# Side-chain swaps in a minibinder against a *Mycobacterium branderi* DUF4189 protein

The target was the DUF4189 domain-containing protein of *Mycobacterium branderi*.

Target sequence: MVVAKAVAVGPVAHADGTYGAIYARPGGPNWAISLGQPTPAKAEDRAMVSCNHIACDKKLAFTDCGALAQRGFDYYAASGPTQPAAESAALAGLPDSSIATSGCNGSSPREENFRS

Starting minibinder sequence: QEYSLKALILFKIWKSRPKEERTEESFKERFEALKEYMSKEEFEELEKEFPPDPKEFKKVFKEFLENY

The predicted pose of the binder on its target:
């Protein structure tokens, strides 16, 4: 039965997902992270819409943990097996930066953006 | 309007996917997901302006892309 196979129980039962994405706008303040989504496409869709600018582009797609480093309007994202690892990798990729956002998959869907 | 911008952003996302993923079905799915970002009344107004069919949607969006 097709309905029984889609996410198995669909929107009623499934509270965790493994897919996340980070989007940011080059040269502008916009960014977003989406976590815990059921598919990579959904994670990307949610992050892009939440980033809320047509110039936003994908910085990272990840299944474990991800982080976004920010220095002004320059961005670099990296993944890692833990949140601290992802954050360290992101900071290493963009000298003199700070962490704008980070998080891990494996829980219920959630998102955050620059307006938070 | 901001909800119209979200529709255009989702079309851009759909158009950016590999060809095998760019189906009428996946477009309609994304268009329906816009309900998560607006009221029922706003979505009904959006449907008057942007149909969920990707070919018709592209006609409406074409002027925006040319000016972007």
């Amino acid at each position: 039965m097709v309905v029984a196979k889609a996410v198995a129980v669909g929107p009623v039962a499934h509270a965790d997902g493994t897919y996340g994405a980070i989007y940011a706008r080059p040269g502008g303040p916009n960014w977003a992270i989406s976590l815990g989504q059921p598919t990579p496409a959904k994670a990307e869709d949610r992050a892009m819409v939440s980033c809320n600018h047509i110039a936003c582009d994908k910085k990272l797609a990840f299944t474990d943990c991800g982080a976004l480093a920010q220095r002004g309007f320059d961005y670099y994202a990296a993944s890692g097996p833990t949140q601290p690892a992802a954050e360290s990798a992101a900071l290493a990729g963009l000298p003199d930066s700070s962490i704008a956002t980070s998080g891990c998959n494996g829980s219920s869907p959630r998102e955050e953006n620059f307006r938070s | 309007q901001e909800y119209s911008l979200k529709a255009l952003i989702l079309f851009k996302i759909w158009k950016s996917r590999p060809k095998e993923e760019r189906t009428e079905e996946s477009f309609k799915e994304r268009f329906e997901a816009l309900k998560e970002y607006m009221s029922k009344e706003e979505f009904e107004e959006l449907e008057k302006e942007f149909p969920p069919d990707p070919k018709e949607f592209k006609k409406v969006f074409k002027e925006f892309l040319e000016n972007y």

All structures and binding outcomes described here were computed, and none was measured.

## Tyr37Glu

The first mutant put glutamate in place of Tyr37, a binder loop residue that lay against the target's Arg46 and Val49 and hydrogen-bonded to that arginine. It scored below the starting design, which remained the baseline. The mutant could not be placed reliably on the target. Although glutamate can pair with arginine, it probably could not replace the broad ring that had covered this part of the target's helix.

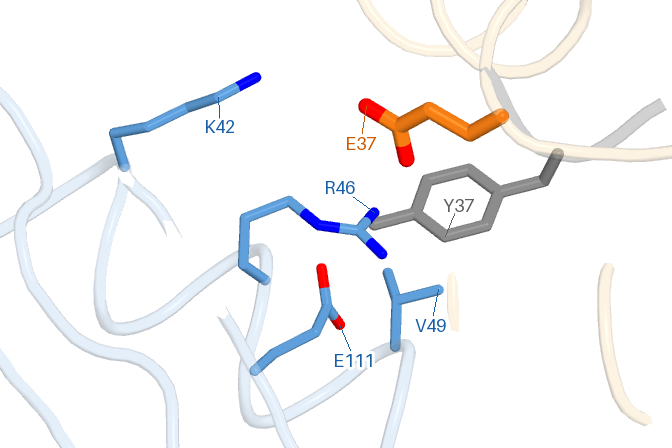
Binder swap Tyr37Glu, with the old side chain in gray, the new one in orange, and target residues Lys42, Arg46, Val49 and Glu111 in blue. Each close-up shows one of several predicted models, with close polar atoms joined by dashes; only those that persist from model to model count as bonds in the text.

## Phe11Leu, Lys28Arg and Phe31Lys

This mutant combined Phe11Leu in the binder's first helix with Lys28Arg and Phe31Lys in its second, all at positions without lasting contact with the target. Together the swaps were predicted to improve binding, and all three entered the baseline.

The new side chains did not engage the target either. Elsewhere, binder Lys12 gained contact with target Met48 and a hydrogen bond to the backbone of Cys56. Binder Glu2 lost its salt bridge to target Arg115, and binder Lys6 and Leu10 came away from target Val49. The helices may have settled differently, but no single swap could be credited.

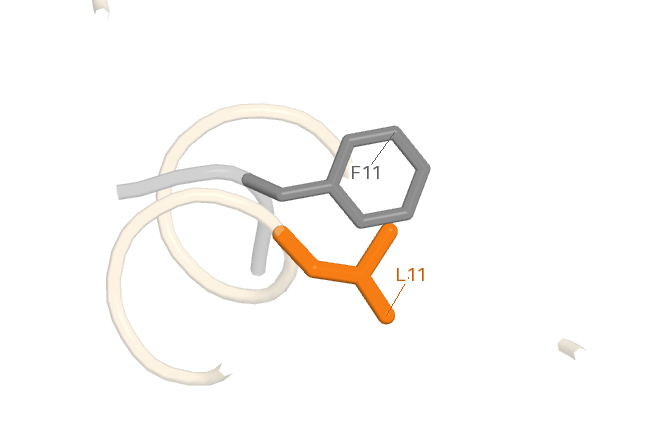
Binder swap Phe11Leu, with no target residue near enough to be drawn.

## Arg30Lys

Arg30, in the binder's second helix, formed a salt bridge with target Asp45 and was exchanged for lysine. The mutant scored far above the baseline and replaced it. Lys30 kept the salt bridge and also rested against Asp45, while binder Tyr37 gained a backbone hydrogen bond with target Arg46. The smaller charged group of lysine plausibly allowed a closer fit while preserving the attraction.

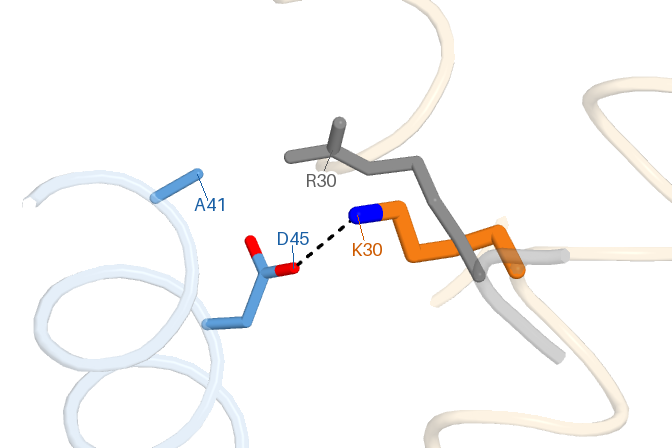
Binder swap Arg30Lys beside target Ala41 and Asp45.

## Leu5Arg

In the binder's first helix, Leu5 touched target Asn52 and was changed to arginine. The swap was predicted to impair binding severely and was dropped. Arg5 still touched Asn52, and binder Ile9 reached target His53, but the backbone hydrogen bond between binder Tyr37 and target Arg46 disappeared. A long, charged side chain here may have shifted the binder, although these modest changes hardly explained so large a loss.

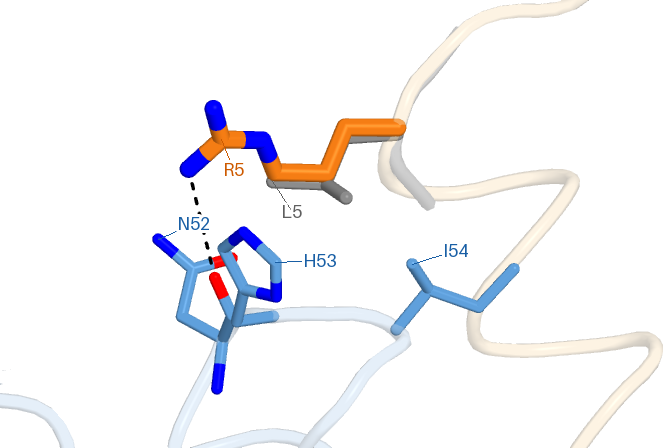
Binder swap Leu5Arg with target Asn52, His53 and Ile54.

## Ile9Glu, Ile13Met and Glu36Ile

The swaps Ile9Glu, Ile13Met and Glu36Ile were made together. From the binder's first helix, Ile9 met target Met48, Val49 and Asn52, and Ile13 met target Asp45 and Met48; the binder's loop residue Glu36 had no consistent partner at this stage. The combination scored far below the baseline and was discarded.

No dependable model of the complex emerged. Placing a carboxylate against nonpolar Met48 and Val49 was a likely cost, but its effect could not be separated from those of the other swaps.

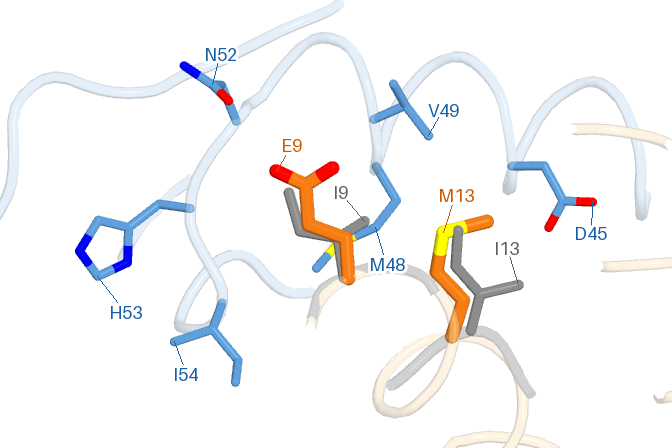
Binder swaps Ile9Glu and Ile13Met with target Asp45, Met48, Val49, Asn52, His53 and Ile54.

## Ile9Phe, Ile13Val and Leu34Phe

Ile9Phe and Ile13Val altered the same isoleucines facing target Met48, while Leu34Phe changed a residue of the binder's second helix that leaned on target Val49. This set was expected to hurt greatly, so the baseline stood. The bound arrangement was again uncertain. Since all three positions stayed nonpolar, the result suggested that shape mattered too: the rings may have crowded the interface, or valine may have left a gap.

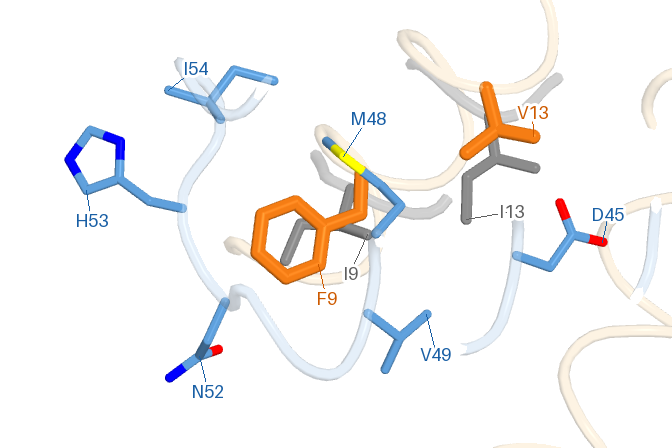
Binder swaps Ile9Phe and Ile13Val with target Asp45, Met48, Val49, Asn52, His53 and Ile54.

## Lys12Tyr

Tyrosine replaced binder Lys12, which lay along target Met48 and Ile54 and hydrogen-bonded to the backbone of Ile54 and Cys56. The mutant scored far below the baseline and was not kept. Tyr12 retained only the Met48 contact, and binder Tyr37 lost its backbone hydrogen bond with target Arg46. A rigid ring presumably could not reach the backbone of the target's loop as lysine's flexible chain and amino group had.

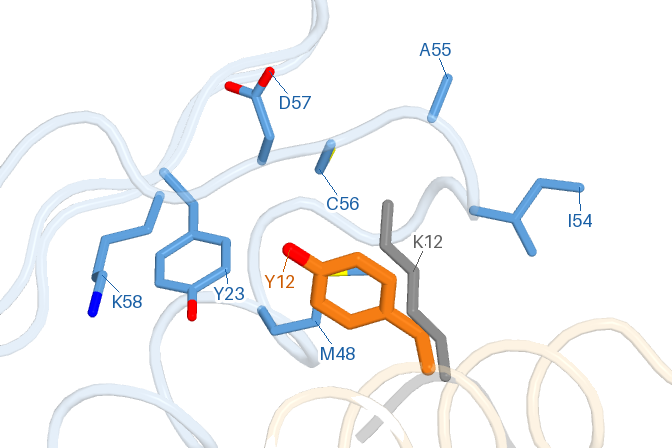
Binder swap Lys12Tyr among target residues including Met48, Ile54, Cys56 and Asp57.

## Lys30Thr

Binder Lys30, which touched target Asp45 and paired with its charge, was changed to threonine. Binding was predicted to be greatly impaired, and lysine stayed. The mutant had no well-defined position on the target. Short and uncharged, threonine could not form the salt bridge that both arginine and lysine had made, which probably accounted for the loss.

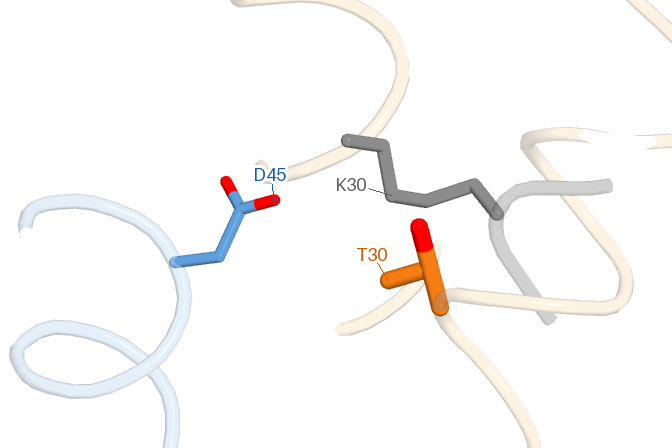
Binder swap Lys30Thr near target Asp45.

## Lys30Glu

The same binder lysine, the partner of target Asp45, was next changed to glutamate. This mutant also scored far below the baseline, which was retained. Its contacts could not be assigned with confidence, but glutamate would have faced a like charge. Taken together, the variants at position 30 pointed to a need for positive charge opposite Asp45.

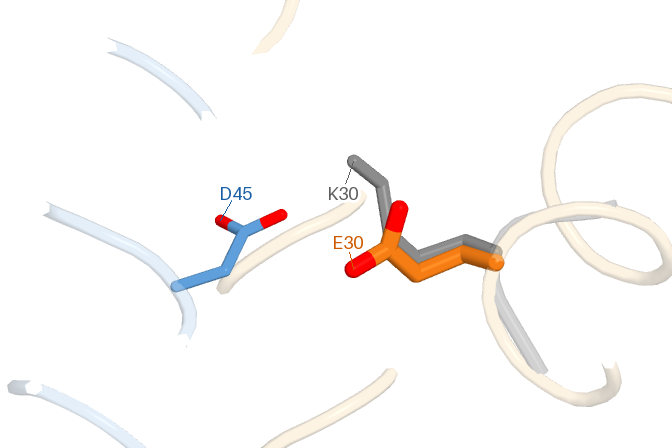
Binder swap Lys30Glu, laid onto the earlier design's pose, near target Asp45.

## Leu5Gln

Glutamine was substituted for binder Leu5, the neighbor of target Asn52. The mutant scored about level with the baseline, and leucine was kept. Gln5 lay against target His53 and hydrogen-bonded to the backbone of Ile54, while binder Lys6, Ile9 and Leu34 gained contacts with target Val49, His53 and Asp45, respectively. The position seemed to tolerate a neutral polar residue, whose new hydrogen bond perhaps only repaid the cost of shedding water.

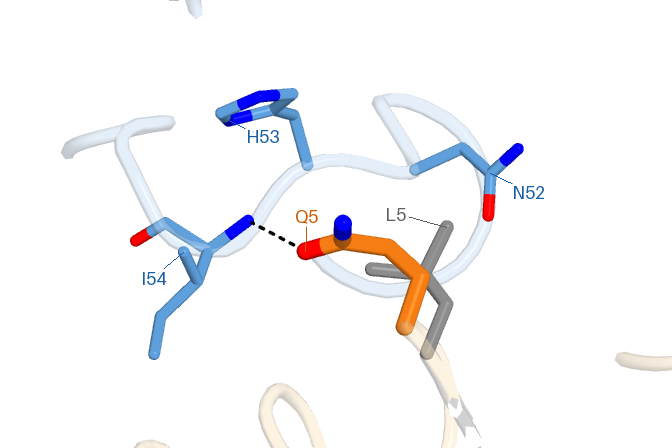
Binder swap Leu5Gln with target Asn52, His53 and Ile54.

## Leu8His

Leu8, in the binder's first helix, rested on target Ile54 and was swapped for histidine. The change was expected to hurt substantially and was not adopted. His8 still touched Ile54, so the contacts alone did not explain the result. A polar ring may have been a poorer partner for a purely hydrocarbon side chain.

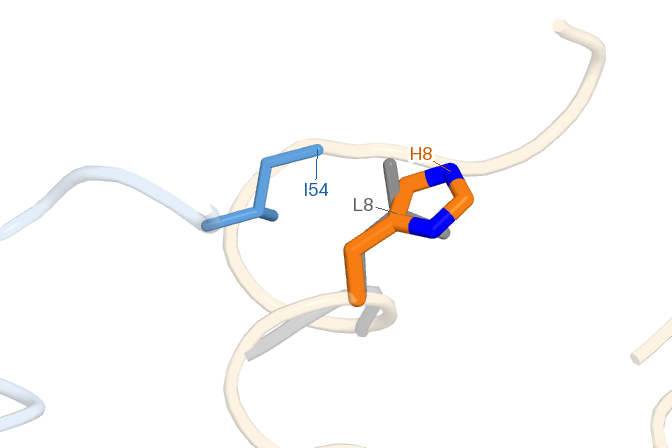
Binder swap Leu8His beside target Ile54.

## Leu8Val

Valine was then tried in place of binder Leu8, opposite the same target Ile54. It scored far below the baseline, leaving leucine in place. Once more the contact persisted and offered no explanation. Valine is shorter and less favorable in helices, so the two mutants together suggested that leucine's reach and shape mattered, beyond its nonpolar character.

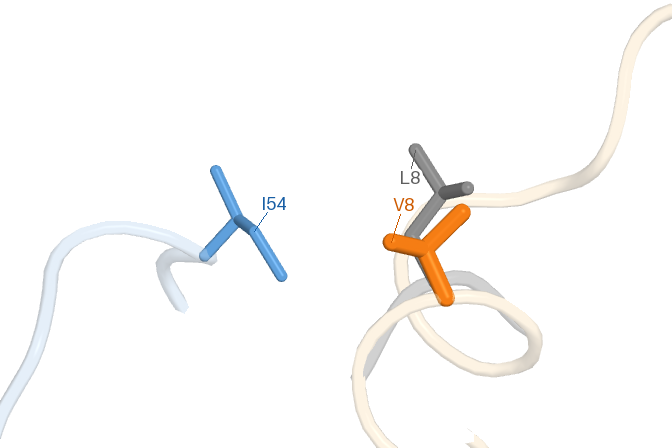
Binder swap Leu8Val beside target Ile54.

## Ala33Ser

Serine replaced Ala33, a residue of the binder's second helix with no persistent target contact. The swap was predicted to improve binding and was carried forward. Ser33 found no regular partner either, but nearby binder residues did: Leu34 and Tyr37 met target Asp45, and Glu36 formed a salt bridge with target Lys42. The benefit was probably indirect, arising from an adjustment of the helix end and the following loop.

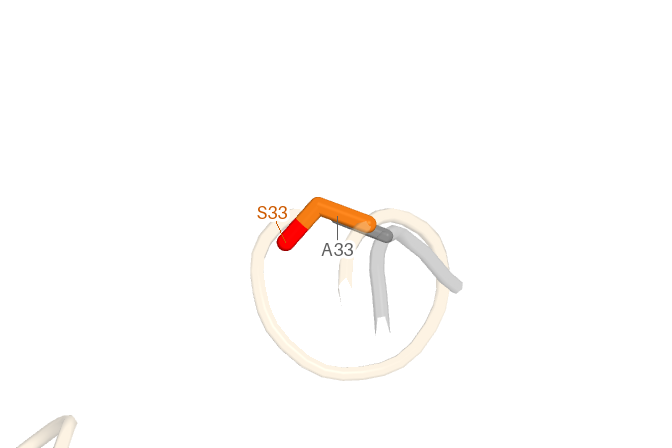
Binder swap Ala33Ser, with no target residue near enough to be drawn.

## Lys12Leu

In this baseline, binder Lys12 touched target Met48 and Ile54, hydrogen-bonded to the backbone of Ile54 and Cys56, and also formed a salt bridge with Asp57. Its replacement by leucine was predicted to impair binding sharply and was rejected. Leu12 touched only Ile54, and binder Leu34 parted from target Asp45. As with tyrosine, nonpolar contact apparently could not stand in for lysine's charged tip.

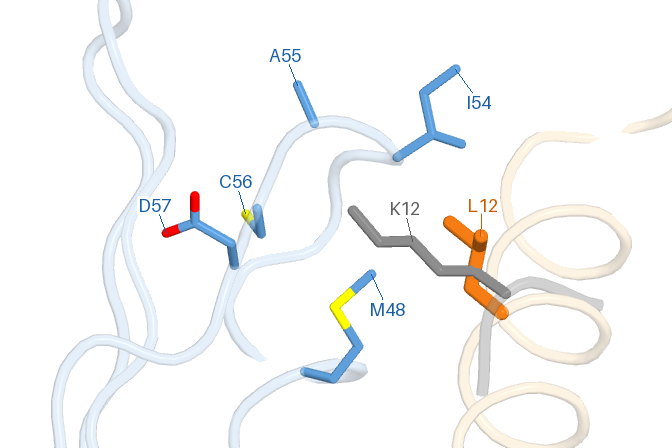
Binder swap Lys12Leu with target Met48, Ile54, Ala55, Cys56 and Asp57.

## Ser26Gly

Ser26, in the binder's second helix, made no sustained contact with the target and was changed to glycine. The mutant scored above the baseline and took its place. Gly26 likewise stayed out of the interface, and no contacts changed elsewhere to explain the gain. A subtle effect of glycine's backbone freedom was possible but speculative.

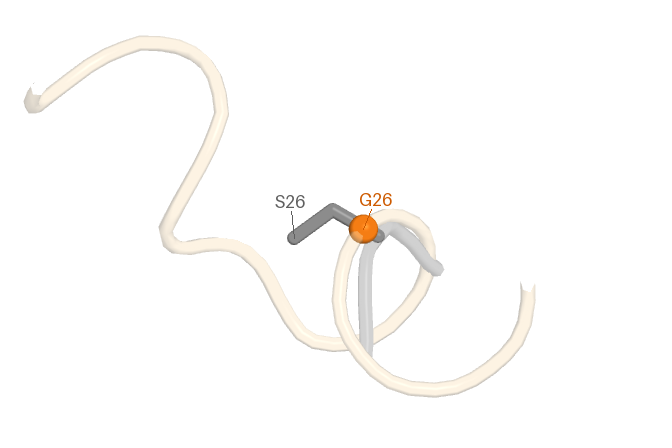
Binder swap Ser26Gly, with no target residue near enough to be drawn.

## Leu34Ala

Binder Leu34, which sat against target Asp45 and Val49, was swapped for alanine. This was expected to hurt greatly, and the baseline was unchanged. Ala34 no longer held contact with the target. Binder Leu8 lost target Ile54, and binder Tyr37 lost both its contact with target Asp45 and its backbone hydrogen bond with Arg46. Binder Lys6 and Ile9 gained contacts with target Val49 and His53, respectively, suggesting that the binder had tilted without leucine's support.

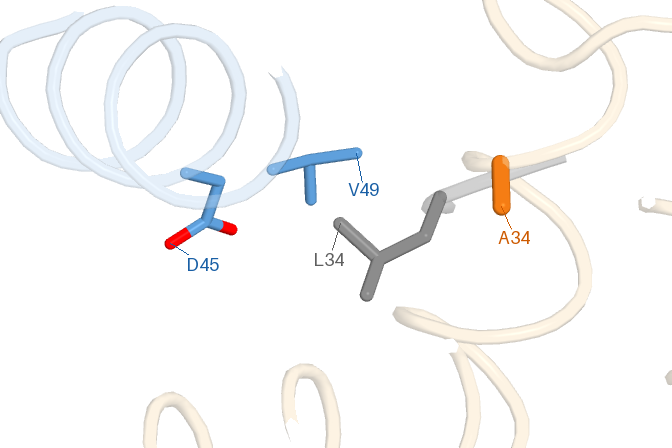
Binder swap Leu34Ala with target Asp45 and Val49.

## The accumulated swaps

The best design overall carried Phe11Leu, Ser26Gly, Lys28Arg, Arg30Lys, Phe31Lys and Ala33Ser. It scored far above the starting design, and its interface was predicted with confidence.

Final sequence: QEYSLKALILLKIWKSRPKEERTEEGFREKKESLKEYMSKEEFEELEKEFPPDPKEFKKVFKEFLENY

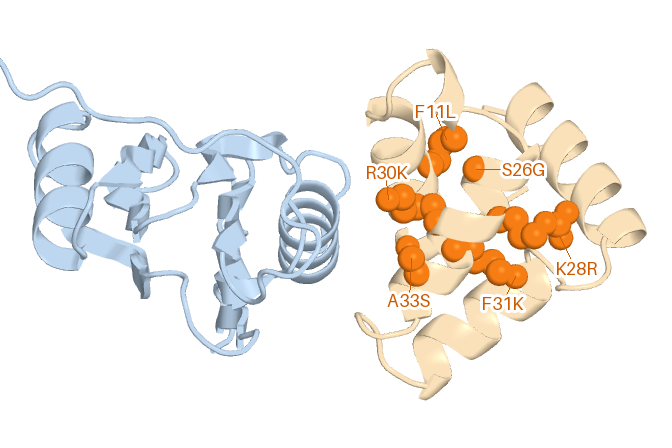
The whole final complex, with the target in pale blue, the binder in pale orange, and side chains that differ from the start as orange spheres.

## What the predictions favored

The predictions favored a nonpolar center flanked by two binder lysines. Lys30 paired with target Asp45 and was preferred even to arginine. Lys12 reached the target's backbone at Ile54 and Cys56 and the charge of Asp57. Between them, binder Ile9, Ile13 and Leu34 covered the target's helix around Met48 and Val49, although the isoleucines were never tested singly. Binder position 8 favored leucine against target Ile54, and position 37 favored tyrosine over glutamate against target Arg46 and Val49. At the edge, binder position 5 accepted leucine or glutamine.

The changes to avoid were removing the positive charge at binder position 12 or 30, shortening Leu8 or Leu34, and introducing histidine at 8, arginine at 5 or glutamate at 37. Combinations that put charge or aromatic bulk into the center were also disfavored. Apart from Arg30Lys, the predicted gains came from positions outside direct contact, with the interface side chains left intact.